The target is a TonB domain-containing protein from Gammaproteobacteria.

Target sequence: MHKFSLLLMTLLSLSACKTTVNSTPDGRFANLPVTNQLHATGPFRDLARLEPMYPVEEARGGGEGCATIEYVVTPDYQLYDVVSRDASSRFFAREARAAVSRWQWQQLPAGLLTEPAKLQTRFEFCLETVEGRCDAGQLAARTQCSGDDVLPVVGYRVRVN

Starting minibinder sequence: QRQVDNYVVYPPSVRMSPEDRRELYRQVQRDEDDYRREGIKNPEEELEYEVGGNRYLVFRKEN

The predicted pose of the binder on its target:
């Protein structure tokens, strides 16, 4: 009876805790340098990177901006230390962090990493118009937030008369 | 000659086609025409539209 009861409590604890990004309380990855070029032409080129939501708090006022998210990926595709490095608004940072956590890491083939990698992704939130103002080149040229891995997050502005 | 800006928040997994964007424009323009015709003083600022089987949140801002 003791073995069964203890095992049951352990299983319940594990099930309740598996929905969020991990943290490293001891700072294990604090000194890991940022690695560039893993997404576009590198091993993560086939990663399905779902766009964040445009935050309603910013959309309500027609707000645009950016957020740069730093995160650590281990060879078994666990995420650690997902944090905002730069952001023009806490709302952009919130949605960008959530997006990184929802990317489909587990669909990548095994063996792409042999050691943990620290990455940065810059999200550029833009409201598109008929004149075309949210193309990737224009967004990459913006300087408010840092980072070379640029992902556009394009909302839409419907102007009527 | 006032203009109204509407800011669309759509599901992250869905990208609007040019055809769906035109349909959304038509629905939004229809609502604006109705507001003006009926003399609505306080139009709703947060609206939902269905286009192509998806729902979109739209935030109205009068300029």
């Amino acid at each position: 009876m003791h073995k069964f009861s203890l095992l049951l409590m352990t299983l319940l604890s594990l099930s309740a805790c598996k929905t969020t990004v991990n943290s490293t309380p001891d700072g294990r990855f604090a000194n890991l340098p940022v690695t560039n070029q893993l997404h576009a032409t590198g091993p993560f080129r086939d990663l399905a990177r779902l766009e964040p939501m445009y935050p309603v708090e910013e959309a309500r006022g027609g707000g645009e901006g950016c957020a740069t998210i730093e995160y650590v990926v281990t060879p078994d595709y666990q995420l650690y230390d997902v944090v905002s490095r730069d952001a023009s608004s806490r709302f952009f940072a919130r949605e960008a962090r959530a997006a990184v956590s929802r990317w489909q890491w587990q669909q990548l083939p095994a063996g792409l990493l042999t050691e943990p990698a620290k990455l940065q992704t810059r999200f550029e939130f833009c409201l598109e118009t008929v004149e075309g103002r949210c193309d990737a080149g224009q967004l990459a040229a913006r300087t408010q937030c840092s980072g070379d891995d640029v992902l556009p997050v394009v909302g839409y502005r419907v102007r009527v008369n | 000659q006032r203009q109204v800006d509407n800011y669309v928040v759509y599901p992250p997994s869905v990208r609007m086609s040019p055809e769906d964007r035109r349909e959304l424009y038509r629905q939004v323009q229809r609502d604006e025409d109705d507001y003006r015709r009926e003399g609505i003083k306080n139009p709703e600022e947060e609206l939902e539209y269905e286009v192509g089987g998806n729902r979109y949140l739209v935030f109205r801002k009068e300029n």

Every structure and binding outcome here is a computed prediction, not a measurement.

Problem: In the binder, Y25 of the first helix rests against target V158 and V160, while loop residue E44 has no steady contact. Can you tell me whether Y25→R with E44→P loses or gains predicted affinity?

Solution: It gains predicted affinity, and this design becomes the parent sequence. R25 still touches target V158 and hydrogen-bonds to the R159 backbone; P44 stays unengaged. The new bond or a stiffer loop could be responsible.

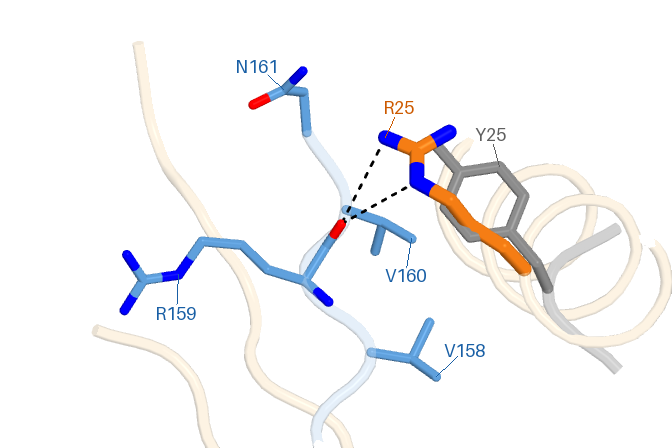
Y25→R beside target V158 to N161, with the old side chain gray, the new one orange and target residues blue. The close-ups each come from a single predicted structure, whose polar contacts are dashed; the text counts only contacts that most of the models share.

Problem: Binder loop residue S13 has no lasting partner, and helix residue V28 touches target V160. Is S13→G with V28→L likely to strengthen binding?

Solution: Yes, the predicted gain is large, and both replacements enter the parent sequence. The G13 backbone hydrogen-bonds to target E51, L28 meets target V158, and binder N6 adds a bond to the V158 backbone. Glycine may let the loop turn while leucine fits the hydrophobic strand better, but their contributions cannot be separated.

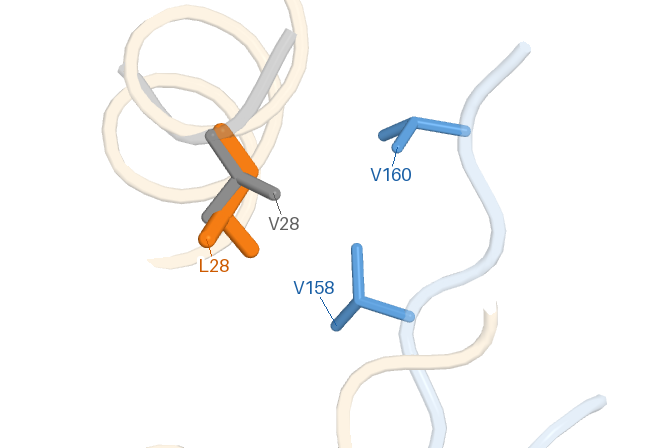
V28→L near target V158 and V160, with the old binder overlaid on the new pose.

Problem: Binder loop residue Y10 leans on target Y156, while E48, in the binder's second strand, makes no steady contact. Does Y10→I with E48→F help or hurt?

Solution: It hurts predicted binding badly. I10 keeps target Y156 and adds a backbone bond to it, while F48 finds no partner and binder D5, Y7 and R36 lose interactions. The local contacts do not explain so large a drop.

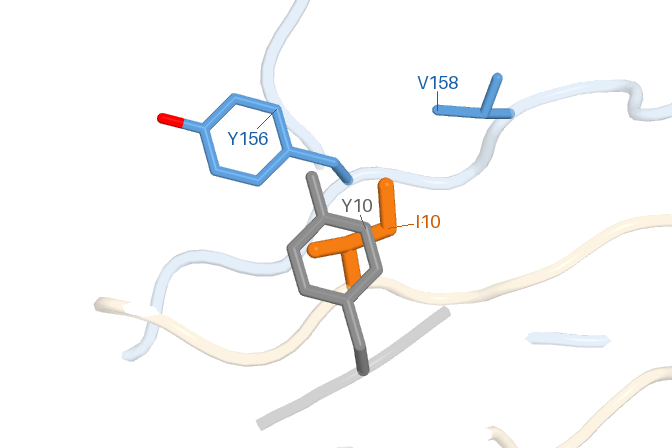
Y10→I near target Y156 and V158, with the old binder overlaid on the new pose.

Problem: Y7, in the binder's first strand, lies against target G61, G62, L127 and R157, and binder Y10 against Y156. Does Y7→Q with Y10→F lose or gain affinity?

Solution: It loses predicted affinity. Q7 keeps most of those neighbors and hydrogen-bonds to the target backbone at A59 and R60, F10 touches target G155 and Y156, and binder D5 loses its salt bridge to R157. Perhaps the new bonds cannot make up for an aromatic ring at position 7, though F10 may share the blame.

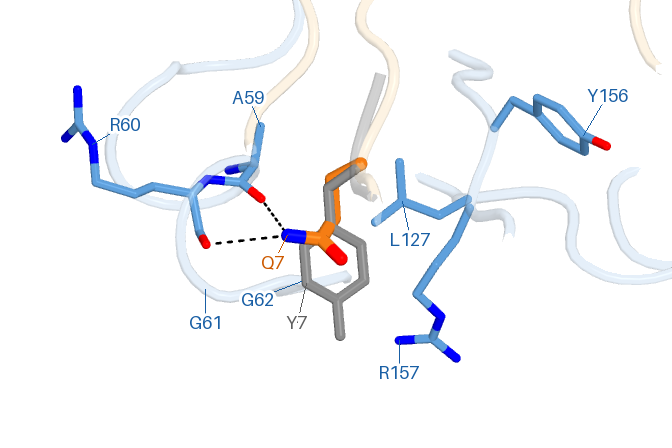
Y7→Q among target A59 to G62, L127 and R157.

Problem: Binder L28 sits against target V158, and binder E48 is unengaged. Is L28→W with E48→I likely to strengthen binding?

Solution: No, it is predicted to weaken it greatly. The binder cannot be placed reliably, so its new contacts are unknown. Tryptophan may be too bulky for the space between binder helix and target strand, although I48 could also matter.

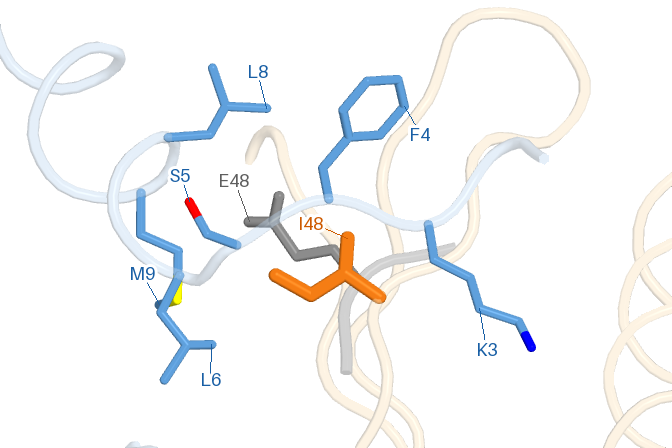
E48→I overlaid on the parent's pose, near target K3 to L6, L8 and M9.

Problem: Binder V4, in the first strand, pairs its backbone with target V160, and L57, in the third, grazes target V56. Does V4→A with L57→R help or hurt?

Solution: It hurts, with a large predicted loss. A4 keeps the backbone bond and R57 still only grazes V56. Binder D5, L28 and Q29 gain contacts, but D5 loses a salt bridge and N6 loosens on target V158. One possibility is that a charge at position 57 disturbs the binder's own packing.

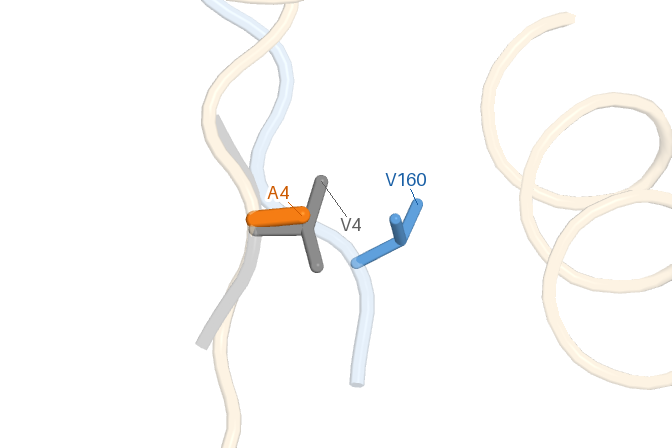
V4→A beside target V160.

Problem: In the binder's second strand, E46 forms a salt bridge with target R60, and L47 has no steady target partner. Does E46→S with L47→E lose or gain affinity?

Solution: It loses a great deal of predicted affinity. Neither new residue holds the target, although binder E45 takes over the bridge to R60. That substitute may be inadequate, or a charge in place of leucine may unsettle the fold.

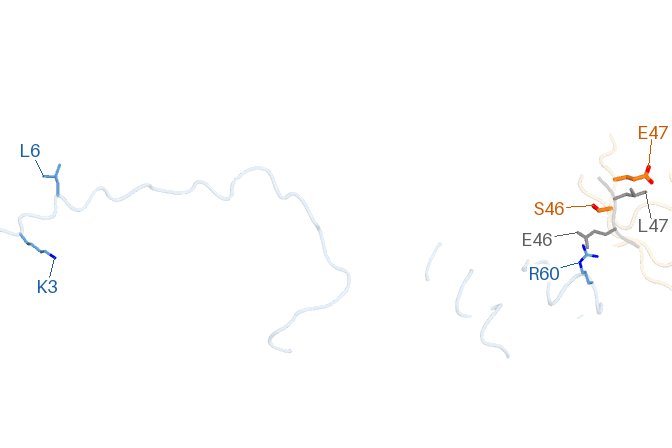
E46→S and L47→E with target K3, L6 and R60.

Problem: Binder loop residue R15 pairs its charge with target E51, and binder L28 touches V158. Is R15→L with L28→F likely to strengthen binding?

Solution: No, predicted binding is far weaker, and no dependable arrangement emerges. Leucine cannot form the salt bridge, and phenylalanine, like tryptophan, may crowd position 28. Either could account for the loss.

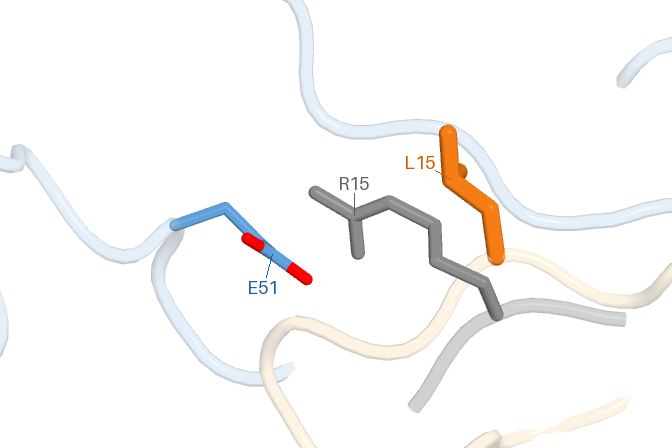
R15→L overlaid on the parent's pose, near target E51.

Problem: Return to binder Y10, in the loop against target Y156. Does Y10→P alone help or hurt?

Solution: It helps predicted binding and joins the parent sequence. P10 meets target V154, binder V8 gains target V158, and binder V9 gains target M53, while binder R21 leaves Y156. Proline restricts the backbone just after the first strand, which plausibly settles its neighbors against the target.

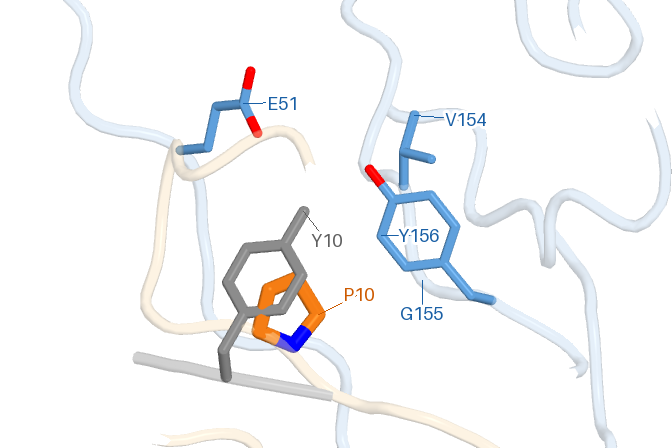
Y10→P near target E51 and V154 to Y156.

Problem: Binder V4 and N6 pair their backbones with target V160 and V158, and the N6 side chain also engages V158. Does V4→A with N6→F lose or gain affinity against the new parent sequence?

Solution: Neither gain nor loss is predicted, so the parent sequence stays. Both backbone bonds survive, though the side-chain contacts with target V158 go. Strand pairing seems to be what counts here, which also points toward L57→R in the earlier loss.

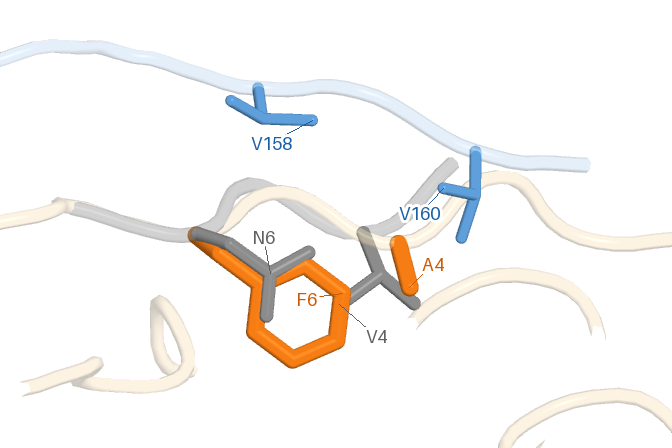
N6→F and V4→A along target V158 and V160.

Problem: Binder helix residue R21 hydrogen-bonds to the backbones of target E128, T129 and R157 and forms a salt bridge with E128. Is R21→Q likely to strengthen binding?

Solution: No, it is predicted to be neutral. Q21 gives up that network and rests on target Y156. Such polar bonds may bring little net benefit because water competes for them.

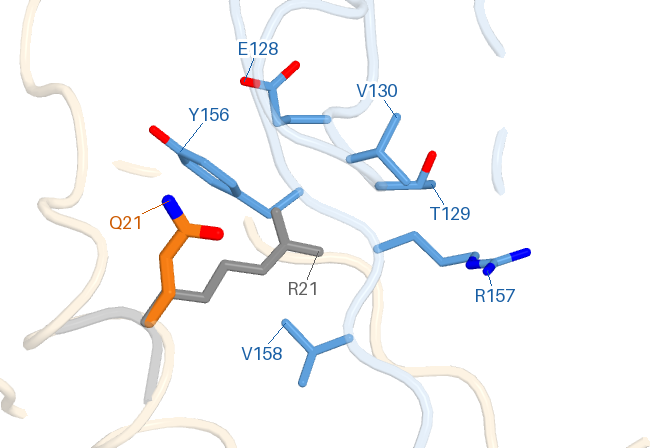
R21→Q near target E128 to V130 and Y156 to V158.

Problem: K61, in the binder's third strand, only brushes target G61. Does K61→H help or hurt?

Solution: Neither, by prediction. H61 has no steady contact, while binder P10 picks up target G155 and binder R21 regains Y156. The position appears too peripheral to matter much.

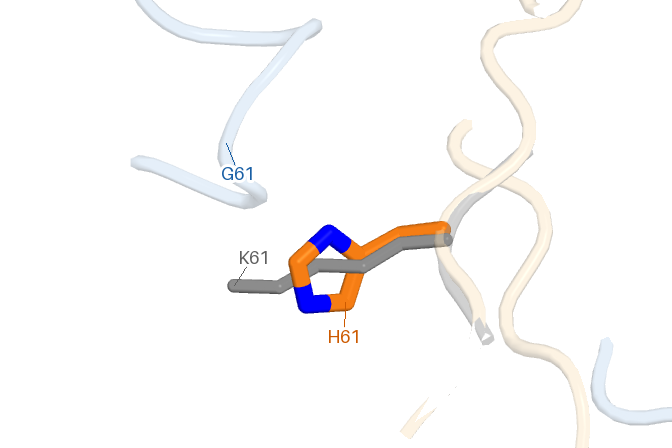
K61→H near target G61.

Problem: D5, in the binder's first strand, forms salt bridges with target R157 and R159. Would you say D5→I loses or gains affinity?

Solution: Predicted affinity is about the same. I5 lies against both arginines, and binder V4 adds a contact with target V160. Nonpolar contact with the long arginine stems may offset the lost charge pairing.

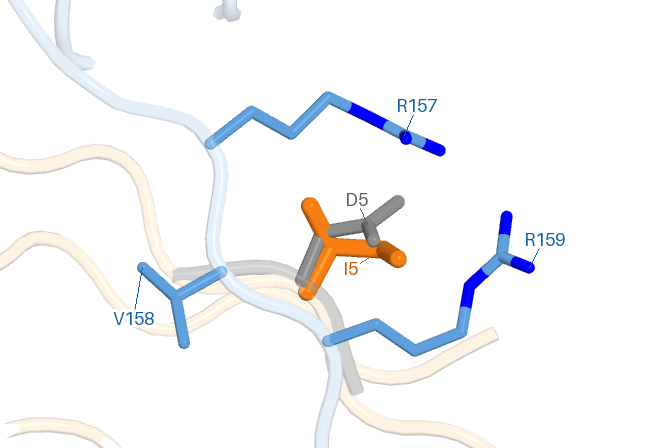
D5→I beside target R157 to R159.

Problem: Binder loop residue P12 touches target M53, and binder R21 holds its polar network around target E128. Is P12→E with R21→M likely to strengthen binding?

Solution: No, the prediction is neutral. E12 touches target L50 and M53 and forms a salt bridge with R102, while M21 lies against target T129, V130 and Y156. Binder D5, V8 and V9 lose contacts, so gains and losses may cancel.

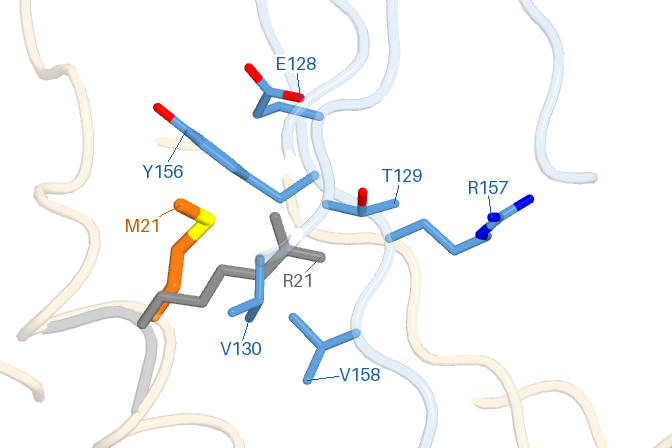
R21→M near target E128 to V130 and Y156 to V158.

Problem: On the binder helix, Q29 touches target V160 and N161 and bonds to the N161 backbone, while D33 skims N161. Does Q29→R with D33→F help or hurt?

Solution: Neither, as modelled. R29 retains only target V160, and F33 has no steady partner. The bond from position 29 to the target's chain end looks dispensable.

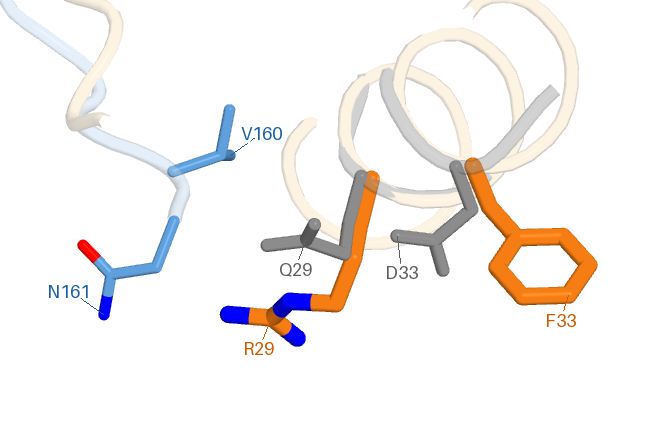
Q29→R and D33→F near target V160 and N161.

Problem: Now take binder Q29 alone, with its contacts to target V160 and N161. Does Q29→F lose or gain affinity?

Solution: The computed result is neither gain nor loss. F29 keeps target V160, and binder R36 loses its bond to N161. Quite different side chains can apparently cover this valine equally well.

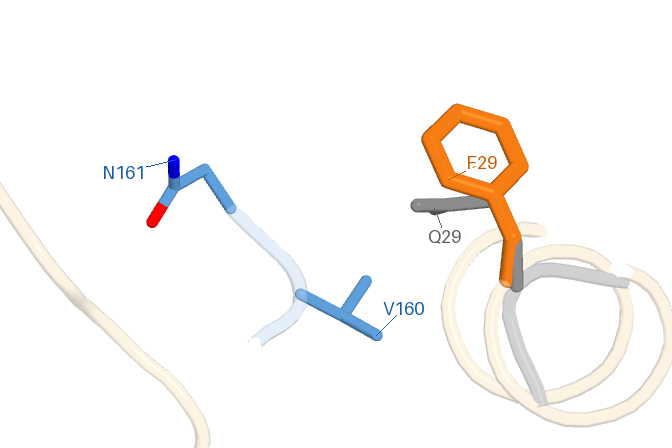
Q29→F near target V160 and N161.

Problem: Binder P12 rests on target M53, and binder D33 just reaches N161. Is P12→S with D33→A likely to strengthen binding?

Solution: No, it is expected to be neutral. S12 touches target L50 and bonds to the E51 backbone, while A33 is unengaged. The new loop contacts may balance those lost by binder V8, V9 and E32.

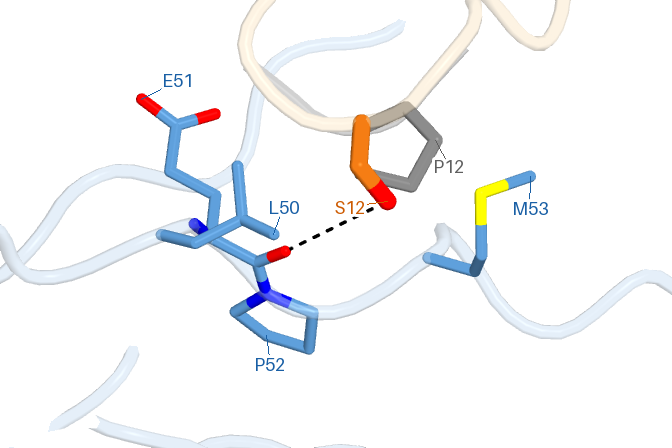
P12→S beside target L50 to M53.

Problem: Binder Q3, just before the first strand, touches target R159, and binder N6 holds V158 through backbone and side chain. Does Q3→R with N6→F help or hurt?

Solution: Neither, in the prediction. R3 stays against target R159 despite their like charges, and F6 keeps the backbone bond while reaching target V160. Solvent may soften the repulsion, and the strand pairing again survives.

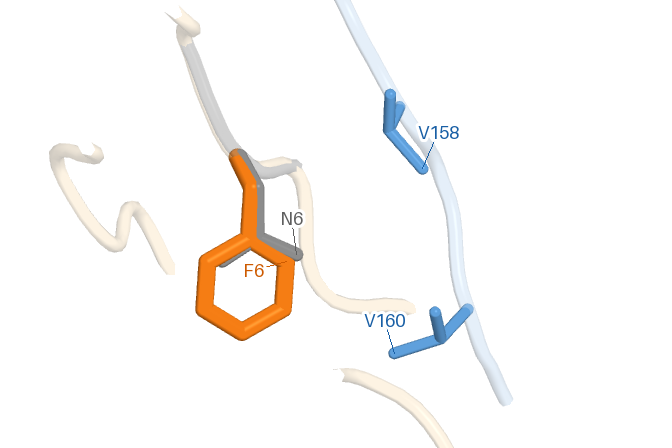
N6→F beside target V158 and V160.

Problem: R2, in the binder's N-terminal loop, makes only glancing contact with target V160 and N161. Does R2→F lose or gain affinity?

Solution: Predicted affinity hardly moves. F2 is just as loosely engaged, which probably explains why its chemistry matters so little.

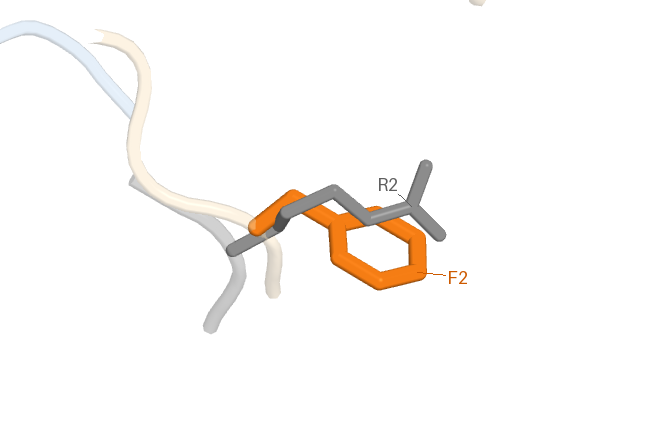
R2→F, with no target residue close enough to draw.

The best design overall is the parent sequence carrying Y10→P, S13→G, Y25→R, V28→L and E44→P, predicted to bind far better than the starting one.

Its sequence: QRQVDNYVVPPPGVRMSPEDRRELRRQLQRDEDDYRREGIKNPPEELEYEVGGNRYLVFRKEN

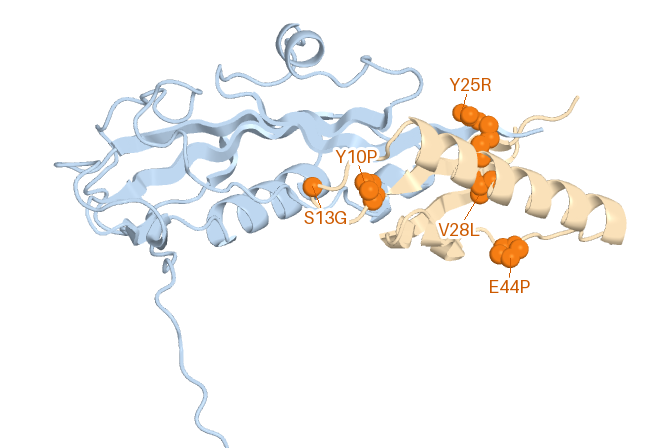
The whole final complex, with the target pale blue, the binder pale orange and side chains that differ from the start as orange spheres.

So what does this target want? The predictions favor a binder strand whose backbone at positions 4, 6 and 8 pairs with target V160, V158 and Y156. Around it, they favor aromatic Y7 against target G62, L127 and R157, small hydrophobic V8 and V9, and proline at 10 against target V154. On the helix, they favor leucine at 28 and arginine at 25 over target V158, though these arrive together with G13 and P44 respectively. The best design also keeps R15 and E46 opposite target E51 and R60, and the untested F59 against target V56, A59 and R60.

Binder positions 2 to 6, 12, 21, 29, 33 and 61 tolerate replacements without predicted benefit, so an extra contact is no promise of improvement. The changes to avoid, all inferred from paired replacements, are aromatic bulk at 28, losing the ring at 7, removing the charges at 15 or 46, hydrophobic residues at 48, and charges in place of L47 or L57.